Designing a minibinder against a bacterial 3-hydroxyacyl-(acyl carrier protein) dehydratase

The chemical problem at this site was to cover greasy side chains while also satisfying exposed backbone. Hydrophobic surface rewards a close fit, but backbone amides and carbonyls need hydrogen-bond partners once water is displaced. The target was a bacterial 3-hydroxyacyl-(acyl carrier protein) dehydratase, and the binder had 64 residues. All structures and changes in binding described here came from computation, not measurement.

Target sequence: MNPKEIPIKDLLPHRNRMLLIERIIEVNDASTVSIAVVSDDWPLVSAGSVSPIVMVELAAQTAGVNNSIHRLQIRGKEDGTMGWIAGVKSAVFHMDSLPVGATLITRTRNSFSFEDFREVTGTVTLDKTVAAQITLQLVSA

Starting binder: MLPLKRLKNKSDYKVEGDIFTPKEPLENTLYLFFLEGKVSVAKKVGDKYKIKTYDTDAEEFLRY

Computed backbone of the complex, before any changes:
């Protein structure tokens, strides 16, 4: 199975402006790299820029792709079960805002997995500059 | 560098009009919370907290 050929809408439940990921660059056992372009219809948009908090959502969606592909490979079908952010263990932003039109590259890695729980670290870059460093605790139902 | 603090419970903060009071007052920190079903952010600016509420439904944010 070539995970880059699966439409993102089949890997994530997010729709419309809440689906931030434009395309997946890389998917490995525990890691995923995504590209997103900041849009003027994104969540948390105001006056031509977007709150850096949106990068928490972006990291979670990027990690969610990895989880969805793993479930397809093991179970042979899409899982309609929703996942939740159980916690934001840490999130640090190096920018006050994201300009519309900016290209974001997000790299996530599952640092720990056990049953339905995953701890994920993520780094979001804007134009080769680190924009955020995030650690999430994710749970699937 | 700007750390995030997600406020999950209404006991972690108060909003009275435009006045935001966190249970744990922090400098240089973004507070993320939900106000009337919308995503809201607060940050200390001088001696007051500045609140911004986005037209983004709380039910759609941070879900998987």
């Amino acid at each position: 199975m070539n995970p880059k050929e699966i439409p993102i809408k089949d890997l994530l439940p997010h729709r419309n402006r809440m689906l931030l990921i434009e395309r997946i660059i890389e998917v490995n056992d525990a890691s995923t790299v995504s590209i997103a372009v900041v849009s003027d219809d994104w969540p948390l948009v105001s006056a031509g820029s977007v709150s850096p908090i949106v990068m928490v959502e972006l990291a979670a969606q990027t990690a969610g792709v990895n989880n969805s592909i793993h479930r397809l490979q093991i179970r042979g079908k899409e899982d309609g079960t929703m996942g939740w952010i159980a916690g934001v263990k840490s999130a640090v932003f190096h920018m006050d805002s994201l300009p519309v039109g900016a290209t974001l590259i997000t790299r996530t890695r599952n640092s720990f997995s056990f049953e339905d729980f995953r701890e994920v670290t993520g780094t979001v870059t804007l134009d080769k500059t680190v924009a955020a460093q995030i650690t999430l605790q994710l749970v699937s139902a | 560098m700007l750390p995030l603090k997600r406020l999950k419970n209404k006991s972690d903060y108060k909003v009275e009009g435009d006045i935001f009071t966190p249970k744990e007052p922090l400098e240089n920190t973004l507070y993320l919370f939900f106000l009337e079903g919308k995503v809201s952010v607060a940050k200390k600016v001088g001696d007051k907290y500045k609140i911004k509420t986005y037209d983004t439904d709380a039910e759609e944010f941070l879900r998987y």

In the starting model, Leu2 and Leu4 of the binder's first strand paired through their backbones with target Phe93 and Ala91. Binder Leu4, Leu30, Leu32, Val41 and Phe61 gathered around Ile53 on a target helix, while the binder's sixth strand lay against the loop containing target Leu44. The binder's C-terminus reached target His14, Gly83 and Trp84. Each mutant was built on the best design so far, the template, and compared with it.

The first mutant changed binder Leu26 to Met, and predicted affinity was essentially unchanged. Neither side chain made steady contact with the target from this loop, so exchanging one hydrophobic group for another offered no obvious gain. The starting design remained the template.

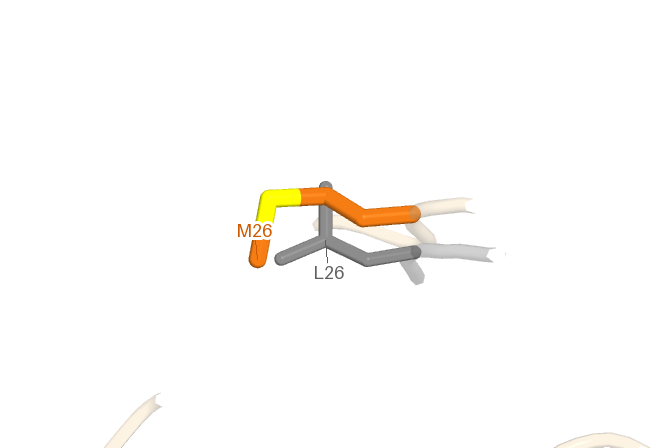
Leu26 to Met, with no target residue near enough to draw; close-ups show the old side chain in gray, the new in orange and target residues in blue. Here and below, any dashes link polar atoms that lie close in one sampled model; some don't hold up in repeat predictions, and the text doesn't count them.

Leu4 to Met together with Leu62 to Pro was predicted to weaken binding. The mutant could not be placed reliably on the target, so its contacts were unknown. Leu4 had packed against target Ile53, Ala91 and Phe93, and Leu62, in the binder's helix, against Val56, Glu57 and Ile85. Methionine is more flexible than leucine, while proline lacks an amide hydrogen and disrupts helices. Either could have been responsible, and both were dropped.

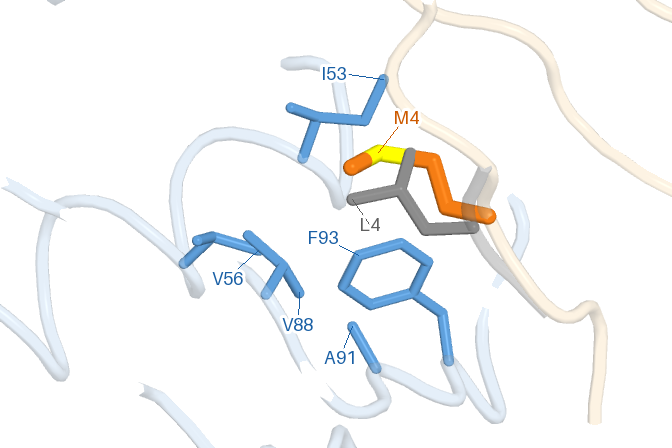
Leu4 to Met, overlaid on the earlier design's pose, with target Ile53, Val56, Val88, Ala91 and Phe93.

With Arg6 to Lys, in the first strand, the design ranked about level with the template. Arginine had only grazed target Ile85 and Val88, and lysine made no lasting contact. Neither charged group was a natural partner for those hydrocarbons. Binder Tyr54 gained contact with target Ser46, and binder Lys8 lost its hydrogen bond to the Ala86 backbone. Arg6 stayed.

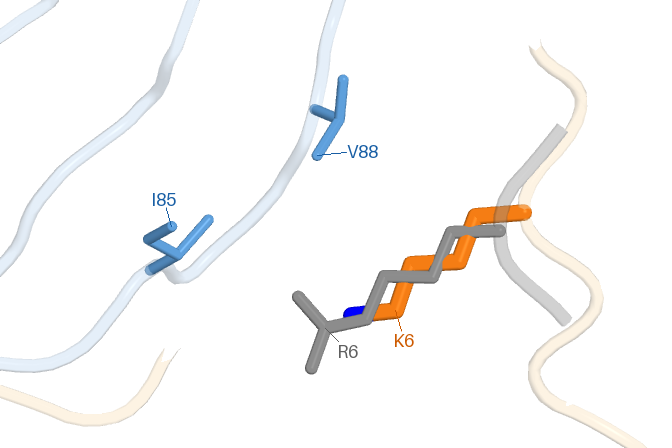
Arg6 to Lys, with target Ile85 and Val88.

Predicted affinity was far higher for Pro3 to Arg. Proline had scarcely reached target Ala91 and Val92, whereas arginine packed against Val92, presumably using the hydrocarbon part of its side chain. The position also lay between the two binder residues that paired with the target strand. Proline fits poorly in a regular strand, so its removal may have mattered as much as the new contact. This mutant became the template.

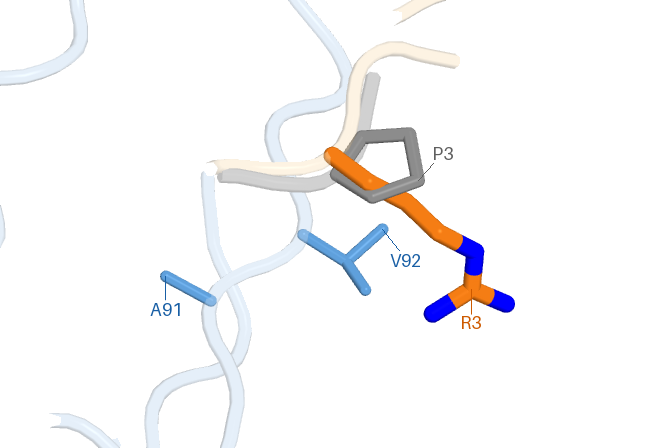
Pro3 to Arg, with target Ala91 and Val92.

Tyr49 to Phe, in the sixth strand, was predicted to strengthen binding. Neither ring touched the target consistently, and binder Tyr64 actually lost its packing against target Gly83 and Trp84, so the contacts did not explain the gain. Removing the hydroxyl may have suited the binder's own fold. Phe49 joined Arg3 in the template.

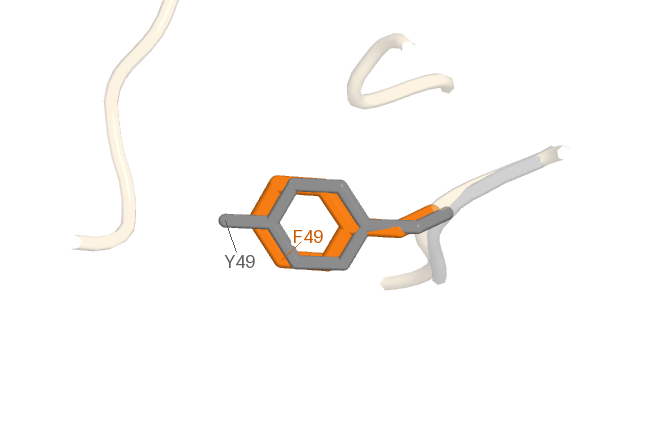
Tyr49 to Phe, with no target residue close enough to show.

Changing Thr56 to Val left predicted binding much as it was. In this binder loop, threonine had packed against target Pro43 and Leu44 and hydrogen-bonded to the Leu44 backbone. Valine, similar in shape but without a hydroxyl, kept only Pro43. Elsewhere, binder Lys8 regained its bond to Ala86, Lys52 packed against target Ser46, and Leu62 traded packing on target Ile85 for a backbone hydrogen bond to it. These shifts may have offset the loss. The template did not change.

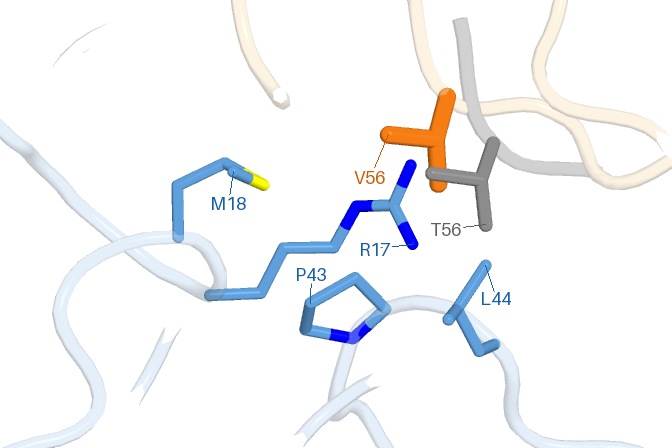
Thr56 to Val, with target Arg17, Met18, Pro43 and Leu44.

The next mutant combined Arg6 to Phe with Thr56 to Val, and it ranked higher. Where arginine had brushed target Ile85, phenylalanine packed against Gly87 and Val88. Glycine leaves the backbone uncovered, giving a flat ring somewhere to lie beside the valine. Val56 again touched only Pro43, the Lys8 and Leu62 hydrogen bonds reappeared, and binder Tyr64 reached target Gly64. Since Val56 alone had been neutral on the same template, Phe6 was the likely source of the gain. Both mutations were carried forward.

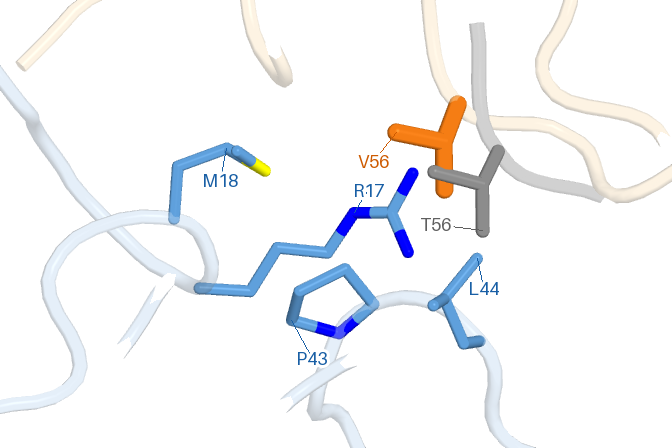
Thr56 to Val in the double mutant, with target Arg17, Met18, Pro43 and Leu44.

Leu26 to Met, repeated on the new template, was expected neither to help nor to hurt. The loop position still had no steady partner on the target with either side chain, and leucine was retained.

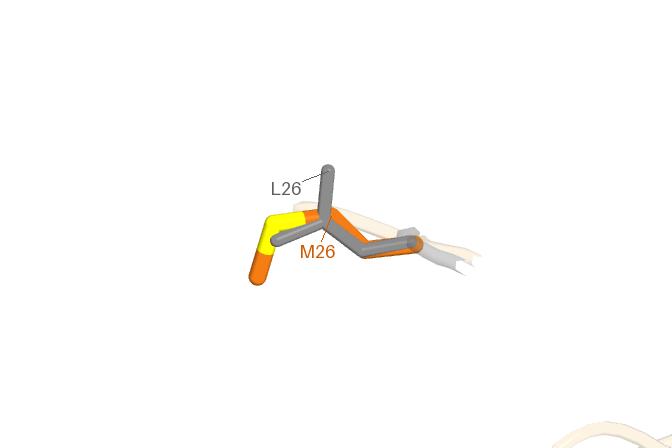
Leu26 to Met, with no target residue within drawing range.

Pairing Leu26 to Met with Thr53 to Lys made little difference to predicted affinity. Neither the loop position nor position 53, in the sixth strand, engaged the target before or after. Binder Phe61 gained contact with target Val56, while the hydrogen bonds from binder Lys52 to target Ser46 and from binder Tyr64 to target Arg118 disappeared. Neither mutation was kept.

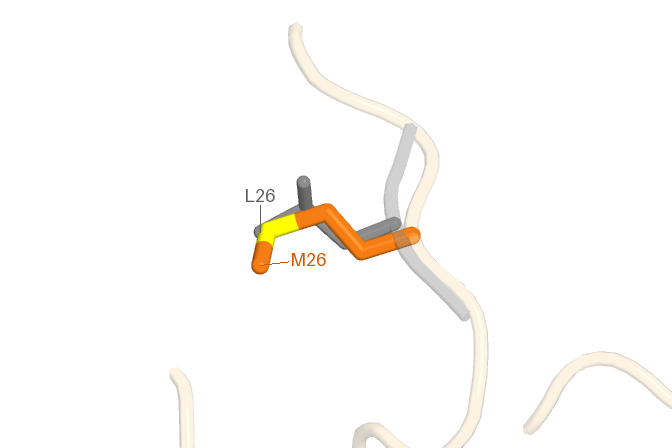
Leu26 to Met in the double mutant, with no target residue nearby to draw.

Predicted binding was about the same after Leu62 to Val. In this template the helix residue held target Ile85 through a backbone hydrogen bond, which valine preserved. An interaction made by the main chain could plausibly survive a shorter side chain. Leu62 remained.

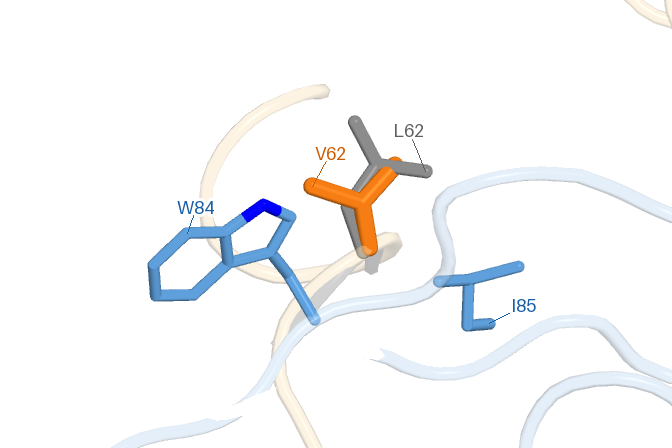
Leu62 to Val, with target Trp84 and Ile85.

Glu60 to Phe with Leu62 to Ile ranked far lower. Both positions were in the binder's helix. Phe60 packed against target Met18, as glutamate had, and Ile62 kept the bond to Ile85 while adding contact with Trp84. Binder Tyr64 lost its hydrogen bond to target Arg118, but that had also happened in a neutral mutant, so the contacts hardly accounted for the drop. The tolerance of valine at 62 cast some suspicion on replacing the charged Glu60 with a bulky ring, without settling the matter. The pair was discarded.

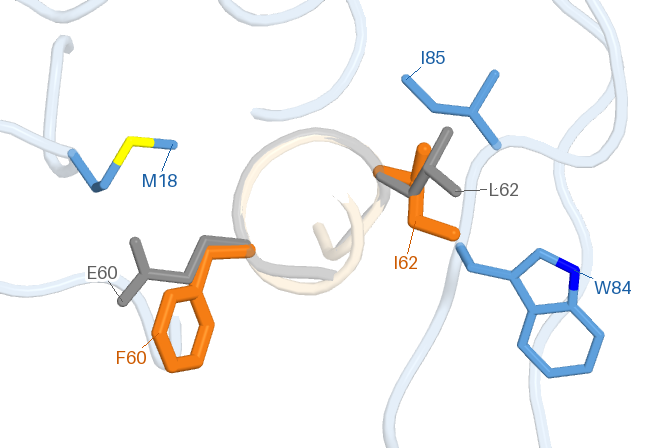
Leu62 to Ile and Glu60 to Phe, with target Met18, Trp84 and Ile85.

For Leu4 to Ile plus Glu60 to Arg, predicted affinity was much lower, and no dependable bound arrangement emerged. Leu4 had fitted among target Ile53, Val88, Ala91 and Phe93, and isoleucine's branch near the backbone might have spoiled that fit. Arginine reversed the charge at a position that had touched target Met18, next in sequence to the positive Arg17. The two effects could not be separated, and the template stood.

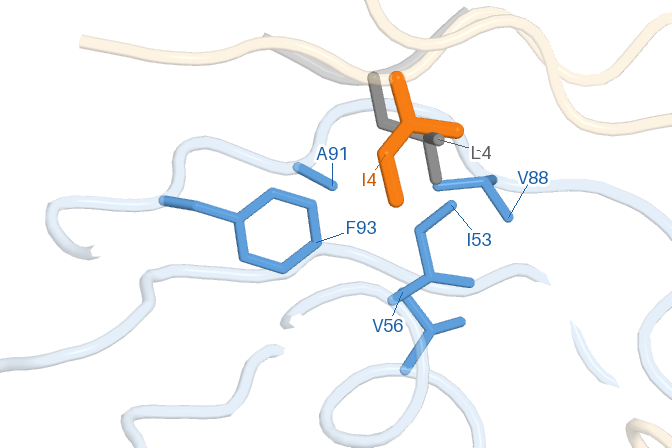
Leu4 to Ile, with target Ile53, Val56, Val88, Ala91 and Phe93.

Thr53 to Lys on its own ranked alongside the template. Neither residue had steady target contact, so the added charge apparently found no partner. Neighboring Lys52 again lost its hydrogen bond to target Ser46, suggesting that this bond contributed little. Thr53 was left in place.

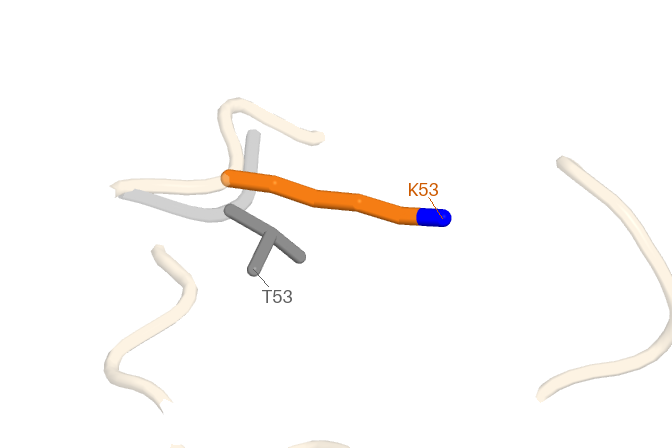
Thr53 to Lys, with no target residue close enough to include.

Tyr54 to Leu was predicted to weaken binding sharply. Leucine still packed against target Leu44 from the sixth strand, and binder Val56 and Phe61 gained contacts with target Met18 and Val56, respectively. However, binder Arg3 lost target Val92, Leu4 lost Ile53, and Lys52 lost its bond to Ser46. Losses as distant as the first strand suggested that the broad tyrosine ring had helped seat the whole binder. Tyrosine was kept.

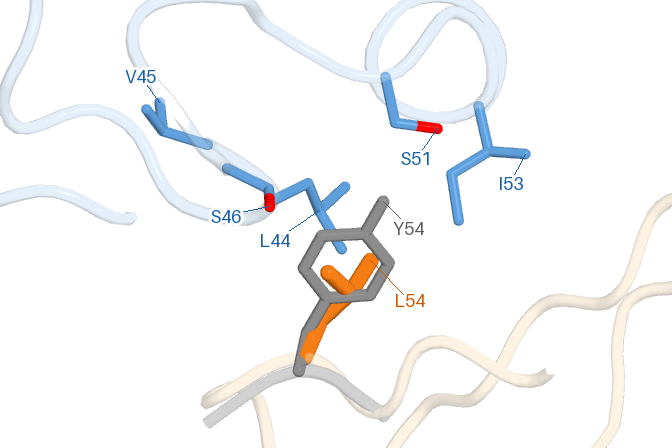
Tyr54 to Leu, with target Leu44, Val45, Ser46, Ser51 and Ile53.

Arg63 to Lys, in the C-terminal loop, had no clear effect on predicted affinity. Lysine gave up arginine's packing against target Pro13 but preserved the positive charge and the hydrogen bond from the binder's backbone to target His14. That bond probably mattered more than the packing. The template kept Arg63.

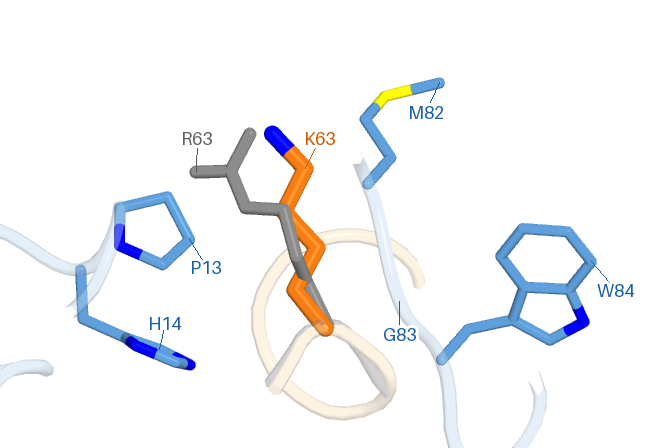
Arg63 to Lys, with target Pro13, His14, Met82, Gly83 and Trp84.

Predicted binding also held steady with Leu2 to Met. Leucine had packed against target Phe93 and Asp96. Methionine lost both contacts yet maintained the backbone pairing with Phe93, which seemed to be the main role of this first-strand position. The mutation was not adopted.

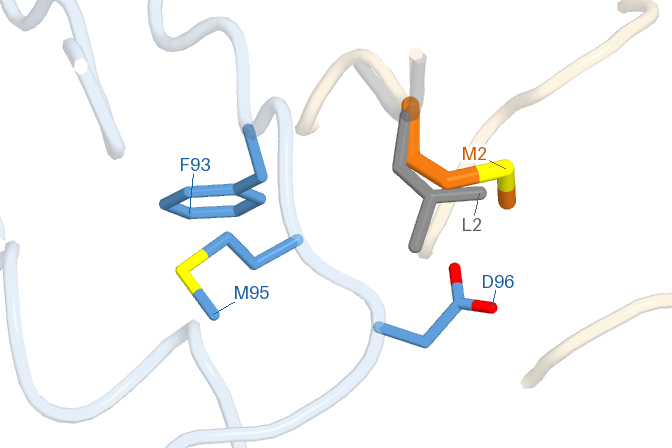
Leu2 to Met, with target Phe93, Met95 and Asp96.

Phe61 to Asn was expected to hurt badly, and the model no longer settled on a trustworthy complex. From the binder's helix, phenylalanine had packed against target Ile53 and Glu57. A small polar amide probably could not fill that space or shield the isoleucine, and asparagine is also a poor helix former. Phe61 stayed.

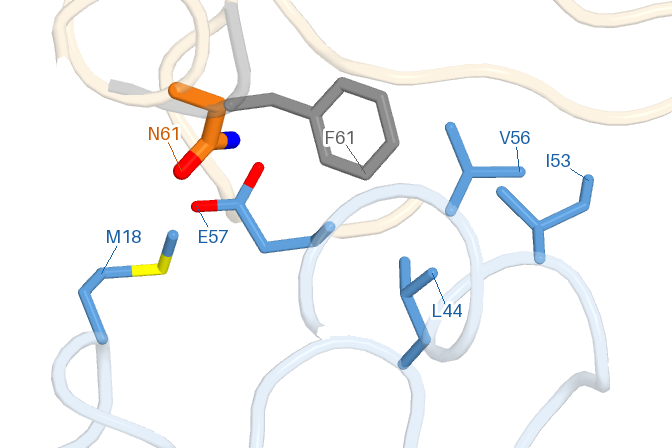
Phe61 to Asn, with target Met18, Leu44, Ile53, Val56 and Glu57.

With Leu32 to Ile, in the fourth strand, predicted binding was far weaker. Both isomers touched target Ile53, but in the mutant binder Arg3 lost contact with target Val92 and Leu4 with Ala91. Moving the branch point may have altered the packing enough to shift the first strand. Hydrophobicity alone was evidently insufficient, and the mutation was dropped.

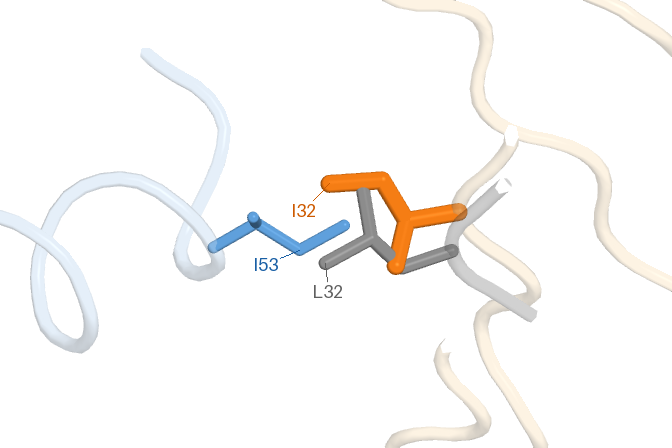
Leu32 to Ile, with target Ile53.

The best design overall carried Pro3 to Arg, Arg6 to Phe, Tyr49 to Phe and Thr56 to Val. It ranked far higher than the start, and its interface was predicted with confidence.

Final binder: MLRLKFLKNKSDYKVEGDIFTPKEPLENTLYLFFLEGKVSVAKKVGDKFKIKTYDVDAEEFLRY

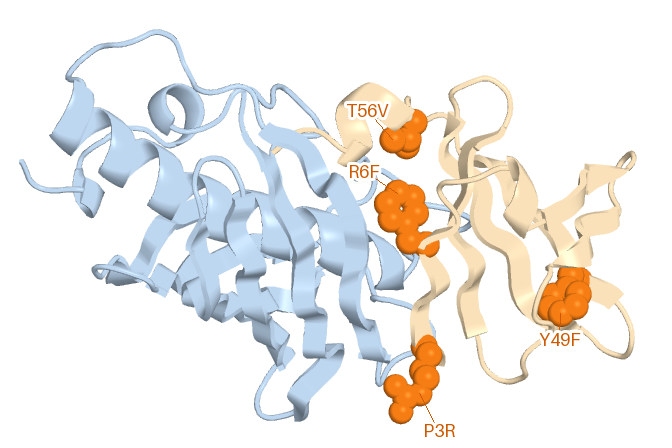
The whole final complex, with the target in pale blue, the binder in pale orange and the side chains that differ from the start as orange spheres.

The predictions favored a binder that paired its first strand with target Ala91 and Phe93, with arginine rather than proline at position 3 against Val92 and an aromatic ring at position 6 over Gly87 and Val88. They favored closely fitted hydrophobic groups around target Ile53, especially binder Leu32 and Phe61, and tyrosine at binder position 54 against target Leu44. Phe49 was preferred for reasons the contacts did not reveal. Binder positions 2, 62 and 63 accepted some conservative changes that preserved their backbone hydrogen bonds, while positions 26, 53 and 56 tolerated the replacements tried.

The changes to avoid, by these predictions, were a small polar residue at binder position 61, leucine in place of the ring at 54, and isoleucine at 32. Leu4 and Glu60 also seemed best left alone, although they were only ever changed in double mutants, so neither was shown to be essential by itself.